The target, an alpha/beta fold hydrolase from Cytophagales: MKHTILFIHSAGSQEGEHEGSNDLLRHLRAGLGADVTLLAPRMPSPDSPTYASWKQALDALVPTLPGEVVLMGHSLGGSVLLKYLSEEAFAPRIAGMVLIAMPYWGMDDWEVDEYLLRKDFPTGLPVIRPLYLYHSEDDDVVSFEHVHYYAGKLPAATVRTPVGMGHVFAKPCPALVGDVRSLL

The starting design, a 68-residue minibinder: MKKLIKKLRKLLKIKDDEALFLAFLKERLRKGKSKKKKSDDEIEEEFEEFVKEKLEEAEEEEEEEEEE

The site is mostly loops. The binder's second helix lies across the target's Ser10–Ser13, Ser75, His167 and a hydrophobic patch around Trp105 and Trp110, while its first and third helices flank the target's Asp47. All structures and binding effects here are computed, not measured.

## Positions 6, 9 and 17

The binder's Lys6 and Arg9 form salt bridges with target Glu19, and its Asp17 touches target Gly12 and Ser13. Is Lys6Glu + Arg9Leu + Asp17Glu predicted to enhance affinity, reduce it or leave it alone?

It is predicted to reduce it sharply, with no reliable pose. Removing both positive partners of Glu19 and adding an acid probably makes this region repulsive.

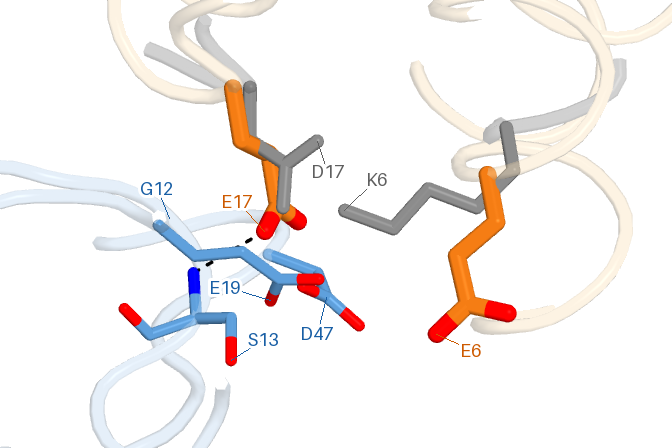
Asp17Glu and Lys6Glu with target Gly12, Ser13, Glu19 and Asp47; close-ups show old side chains in gray, new ones in orange and target residues in blue. In every panel, a dashed line is a polar contact in that particular model; the description keeps to bonds found in a majority of the models.

## Positions 18, 29 and 37

The binder's Glu18 hydrogen-bonds to target Ser75, His167 and the backbones of Ala11 and Leu76. Its Leu29 rests on target Asp109–Val112, and Lys37 has no lasting contact. Is weaker binding predicted for Glu18Arg + Leu29Gly + Lys37Leu?

Yes, much weaker binding is predicted, and the placement becomes uncertain. Arginine cannot replace a carboxylate's hydrogen-bond acceptors, and glycine gives up packing and helix stability; either could be responsible.

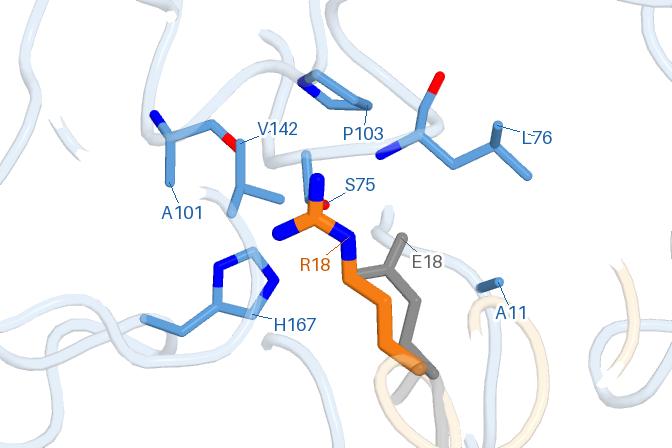
Glu18Arg, overlaid on the earlier pose, near target Ser75, Leu76 and His167.

## Position 22

The binder's Leu22 sits against target Trp105 and Trp110. Is Leu22Phe an upgrade or a downgrade?

A predicted upgrade, which becomes the best design so far. The ring keeps both tryptophans and also reaches target Leu76, Pro103, Val141 and Val142, apparently filling a hydrophobic pocket more completely.

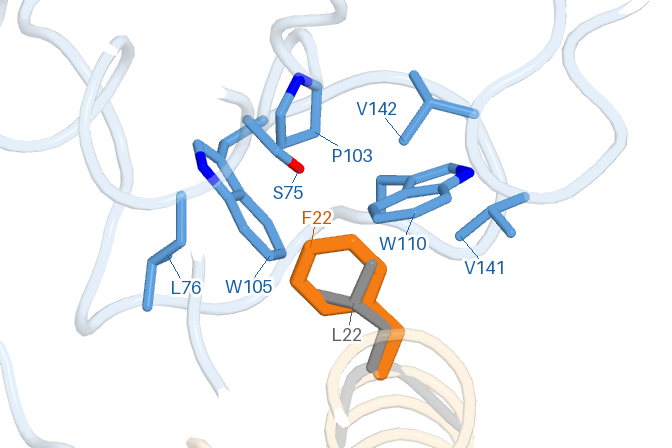
Leu22Phe among target Pro103, Trp105, Trp110, Val141 and Val142.

## Positions 18, 19 and 21

Beside the hydrogen-bonded Glu18, the binder's Ala19 touches target Val141 and its Phe21 covers target Ser48 and Pro49. Would dropping Glu18Thr + Ala19Met + Phe21Leu mean missing a better predicted binder?

No, predicted binding declines steeply and no pose is dependable. Threonine is probably too short for glutamate's partners, though the other mutations may contribute.

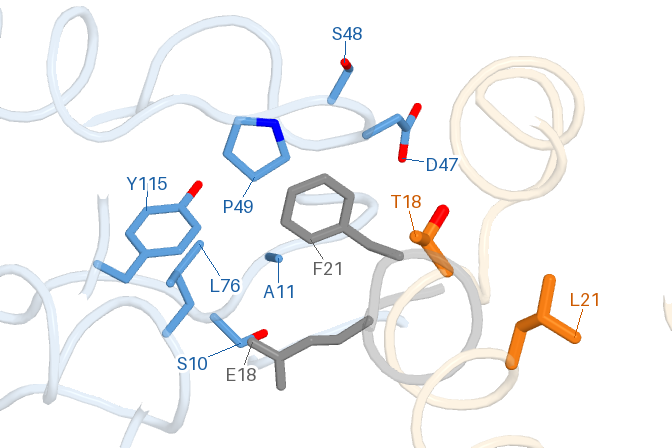
Glu18Thr and Phe21Leu with target Ser10, Ala11, Ser48 and Pro49.

## Positions 22, 35 and 47

The binder's Phe22 fills the tryptophan pocket, Lys35 pairs with target Asp113, and Phe47 lies on target Asp47 and Ser48. Where does Phe22Leu + Lys35Arg + Phe47Met land relative to the best design so far?

Far below it in predicted binding, without a settled pose. The starting design docked with Leu22, so that reversal is unlikely to be the whole explanation.

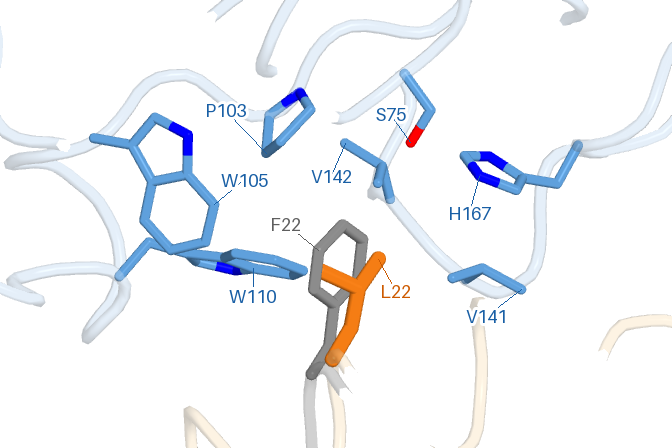
Phe22Leu with target Trp105, Trp110 and Val142.

## Position 60

The binder's Glu60, in the third helix, makes no consistent target contact. Which way does predicted binding move with Glu60Ala?

Nowhere; the prediction stays about flat, and the mutation is not kept. Alanine also stays clear of the target, which likely explains the indifference.

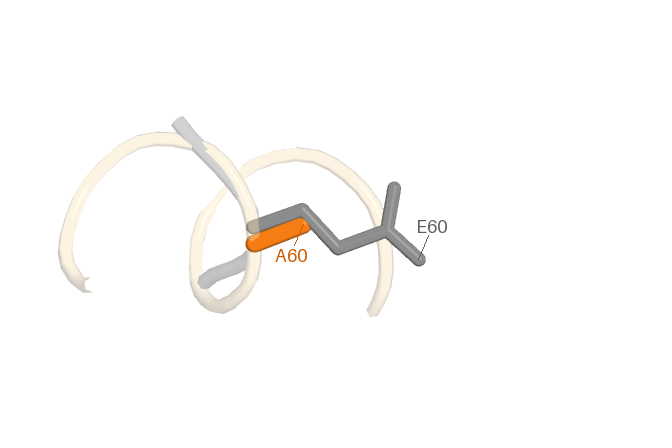
Glu60Ala, with no target residue near enough to draw.

## Positions 16, 22 and 34

The binder's Asp16 grazes target His167 and Val168, Phe22 occupies its pocket, and Ser34 brushes target Glu111 and Asp113. Is Asp16Ile + Phe22Tyr + Ser34Ala predicted to be affinity-enhancing, reducing or neutral?

Strongly affinity-reducing, by prediction, with no trustworthy placement. Tyrosine may force a hydroxyl into a snug, oily pocket, but its effect is not isolated.

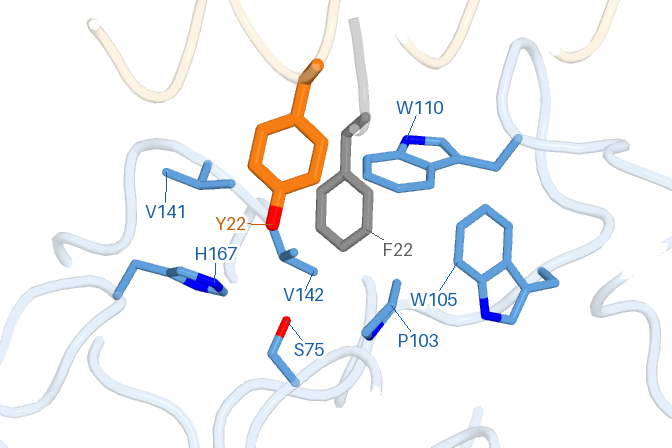
Phe22Tyr, overlaid on the earlier pose, with target Pro103, Trp105, Trp110 and Val142.

## Positions 21, 26 and 44

The binder's Phe21 covers target Ser48 and Pro49, Lys26 leans on target Trp110, and Glu44 skims Ser48. Is Phe21Met + Lys26Arg + Glu44Asp expected to bind less well?

Yes, far weaker binding is expected. Arg26 adds a salt bridge to target Asp109 and Asp44 a hydrogen bond to Ser48, but Met21 retains only Pro49. The binder's Ile5, Leu25 and Ile43 also lose packing, which seems to outweigh the polar gains.

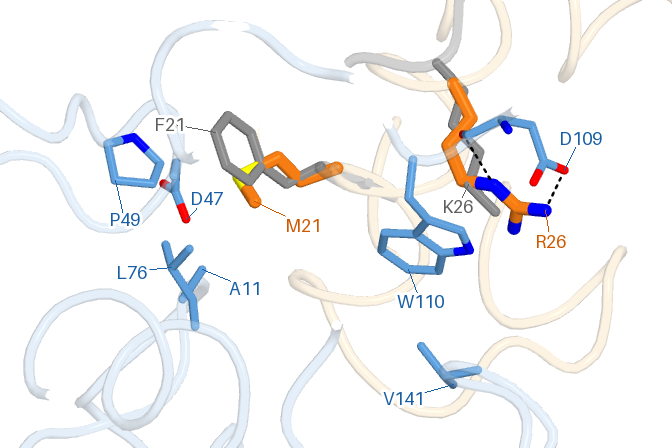
Phe21Met and Lys26Arg with target Pro49, Asp109 and Trp110.

## Positions 25, 26 and 29

The binder's Leu25 nestles against target Trp105, Val112 and Tyr115, Lys26 against Trp110, and Leu29 against Asp109 and Glu111. Is Leu25Trp + Lys26Phe + Leu29Asn an upgrade or a downgrade?

A large predicted downgrade, lacking a credible pose. Two bulky rings may crowd this face, while asparagine is a poor helix former.

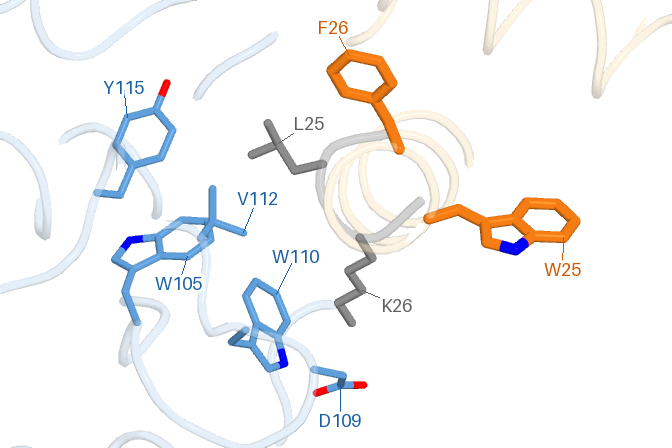
Lys26Phe and Leu25Trp, overlaid on the earlier pose, with target Trp105, Trp110 and Val112.

## Position 47

The binder's Phe47 rests on target Asp47 and Ser48. Would setting Phe47Tyr aside mean missing a better predicted binder?

No, it is predicted to bind about the same, so Phe47 stays. Tyrosine keeps both contacts, and the binder's Leu29 picks up target Trp110. The hydroxyl appears tolerated but finds no partner.

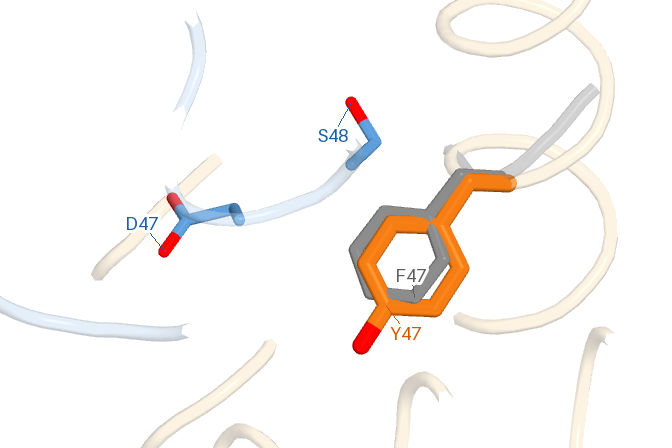
Phe47Tyr beside target Asp47 and Ser48.

## Positions 29, 38 and 43

The binder's Leu29 touches target Asp109 and Glu111, Lys38 has no regular partner, and Ile43 lies on target Ser48 and Thr50. Where does Leu29Val + Lys38Leu + Ile43Lys land?

Above the best design so far in predicted binding, so all three carry forward. Val29 holds the same contacts and Leu38 just reaches target Thr50. Lys43 packs on target Pro49 and Thr50, hydrogen-bonds to the Pro49 backbone and Tyr115, and forms a salt bridge with Glu114. That network is the likeliest source of the gain, though it is not tested alone.

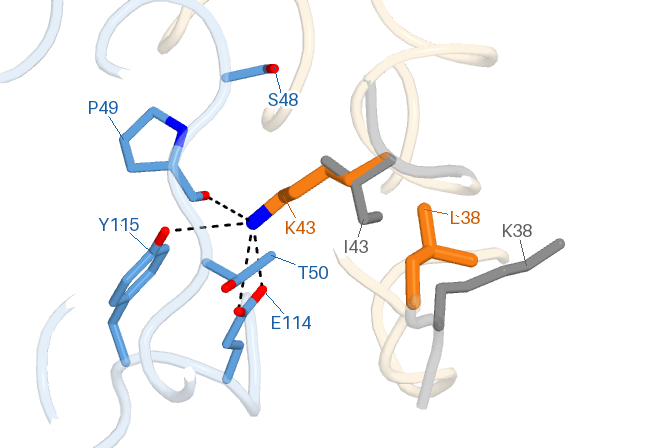
Ile43Lys and Lys38Leu with target Pro49, Thr50, Glu114 and Tyr115.

## Positions 21, 29 and 44

The binder's Phe21 now contacts target Ala11, Ser48 and Pro49, Val29 meets Asp109 and Glu111, and Glu44 skims Ser48. Which way does Phe21Tyr + Val29Ile + Glu44Ala move predicted binding?

It stays roughly level in the prediction, and nothing is kept. Tyr21 hydrogen-bonds to target Tyr115 and the Pro49 backbone, and Ile29 adds Trp110 and Val112. However, the binder's Lys43 loses its bond to Tyr115, so the hydroxyl may merely compete for a partner.

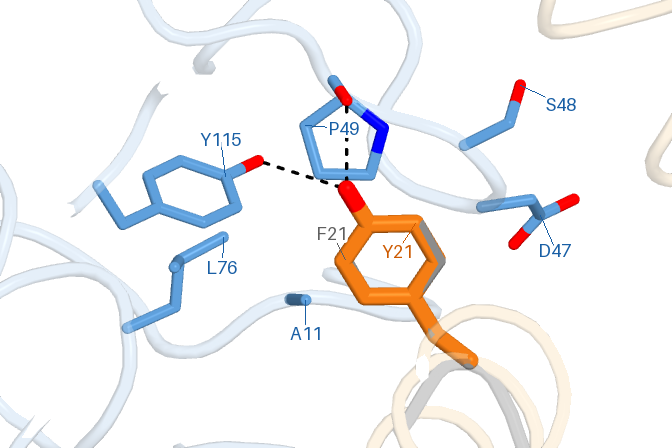
Phe21Tyr with target Ala11, Pro49 and Tyr115.

## Position 34

The binder's loop residue Ser34 hydrogen-bonds to the backbones of target Glu111 and Asp113. Is Ser34Gly predicted to be affinity-enhancing, reducing or neutral?

About neutral, as computed, and Ser34 stays. The backbone-to-backbone bond with Asp113 survives, while the Glu111 bond and the binder's Lys35 salt bridge go, suggesting that neither is essential.

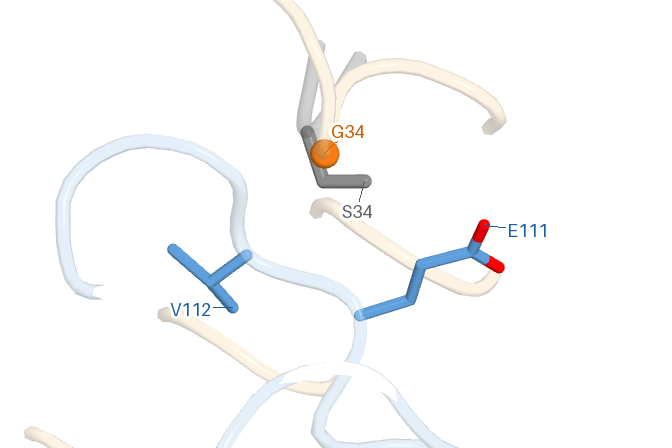
Ser34Gly near target Glu111 and Val112.

## Positions 5, 16 and 21

The binder's Ile5 sits on target Asp47, Asp16 on Val168, and Phe21 on Ala11, Ser48 and Pro49. Is weaker binding expected from Ile5Gln + Asp16Leu + Phe21Ser?

Yes, a severe loss is predicted, with no convincing pose. Serine probably leaves a cavity where the ring was, although the other mutations may share the blame.

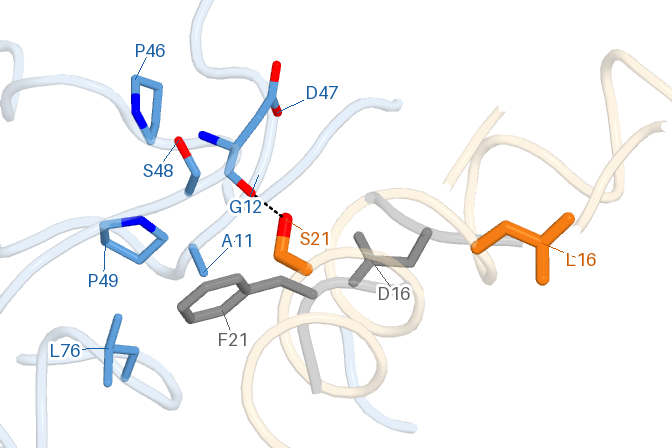
Phe21Ser and Asp16Leu with target Ala11, Ser48 and Pro49.

## Position 18

The binder's Glu18 still bonds to target Ser75, His167 and the Ala11 and Leu76 backbones. Is Glu18Lys an upgrade or a downgrade?

A major predicted downgrade; this single mutation leaves no reliable pose. The pocket seems to need a long, acidic hydrogen-bond acceptor, which also fits the arginine and threonine variants.

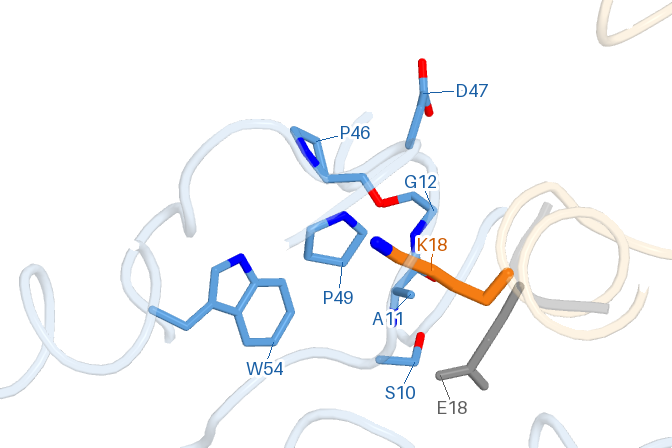
Glu18Lys, overlaid on the earlier pose, with target Ser10, Ala11 and Asp47.

## Positions 2, 37 and 44

The binder's Lys2 forms a salt bridge with target Asp47, while Lys37 and Glu44 only brush target Glu114 and Ser48, respectively. Would dropping Lys2Arg + Lys37Ile + Glu44Gln mean missing a better predicted binder?

Yes, it is predicted to bind better, and all three are kept. Arg2 adds packing to its salt bridge, Ile37 settles against Glu114, and Gln44 remains peripheral. The binder's Ser34 gains target Val112, while Lys35 loses its salt bridge. Closer packing at the rim may explain the gain, but no mutation is isolated.

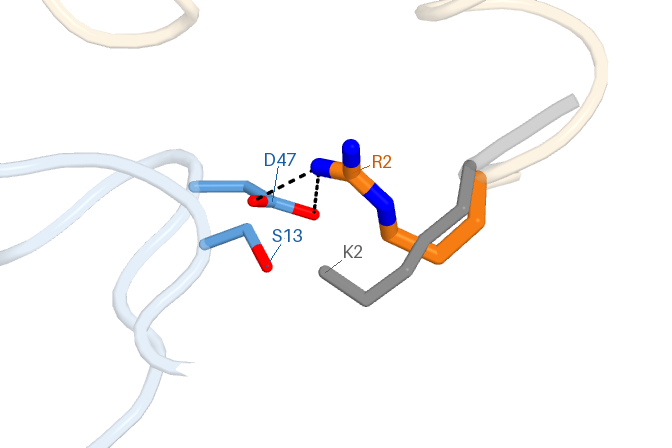
Lys2Arg with target Ser13 and Asp47.

## What this target wants

This variant is the overall best, with a confidently modelled interface and far better predicted binding than the start: MRKLIKKLRKLLKIKDDEALFFAFLKERVRKGKSKKILSDDEKQEEFEEFVKEKLEEAEEEEEEEEEE

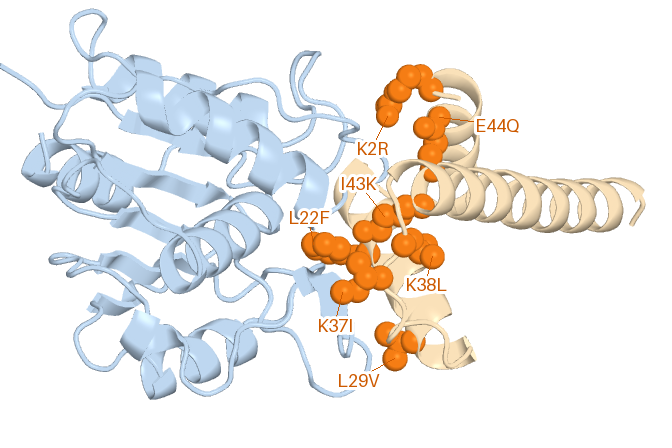
The final complex, with the target pale blue, the binder pale orange and side chains that differ from the start as orange spheres.

The predictions favor a second helix anchored by Glu18 at target Ser75 and His167, and by Phe22 in the Trp105 and Trp110 pocket. Single mutations support both choices; most other preferences rest on combined changes.

Around this core, they favor an aromatic ring at binder position 21 over target Pro49, and moderate aliphatic side chains at 25 and 29. Binder position 47 accepts phenylalanine or tyrosine. At the acidic rim, the favored binder residues are Arg2 facing target Asp47, Arg9 facing Glu19, and Lys43 bridging Pro49, Glu114 and Tyr115.

The predictions argue most clearly against positive charge at binder position 18. More tentatively, they discourage losing the ring at 21, tyrosine at 22, paired bulky rings at 25 and 26, and removing the positive charges facing target Glu19.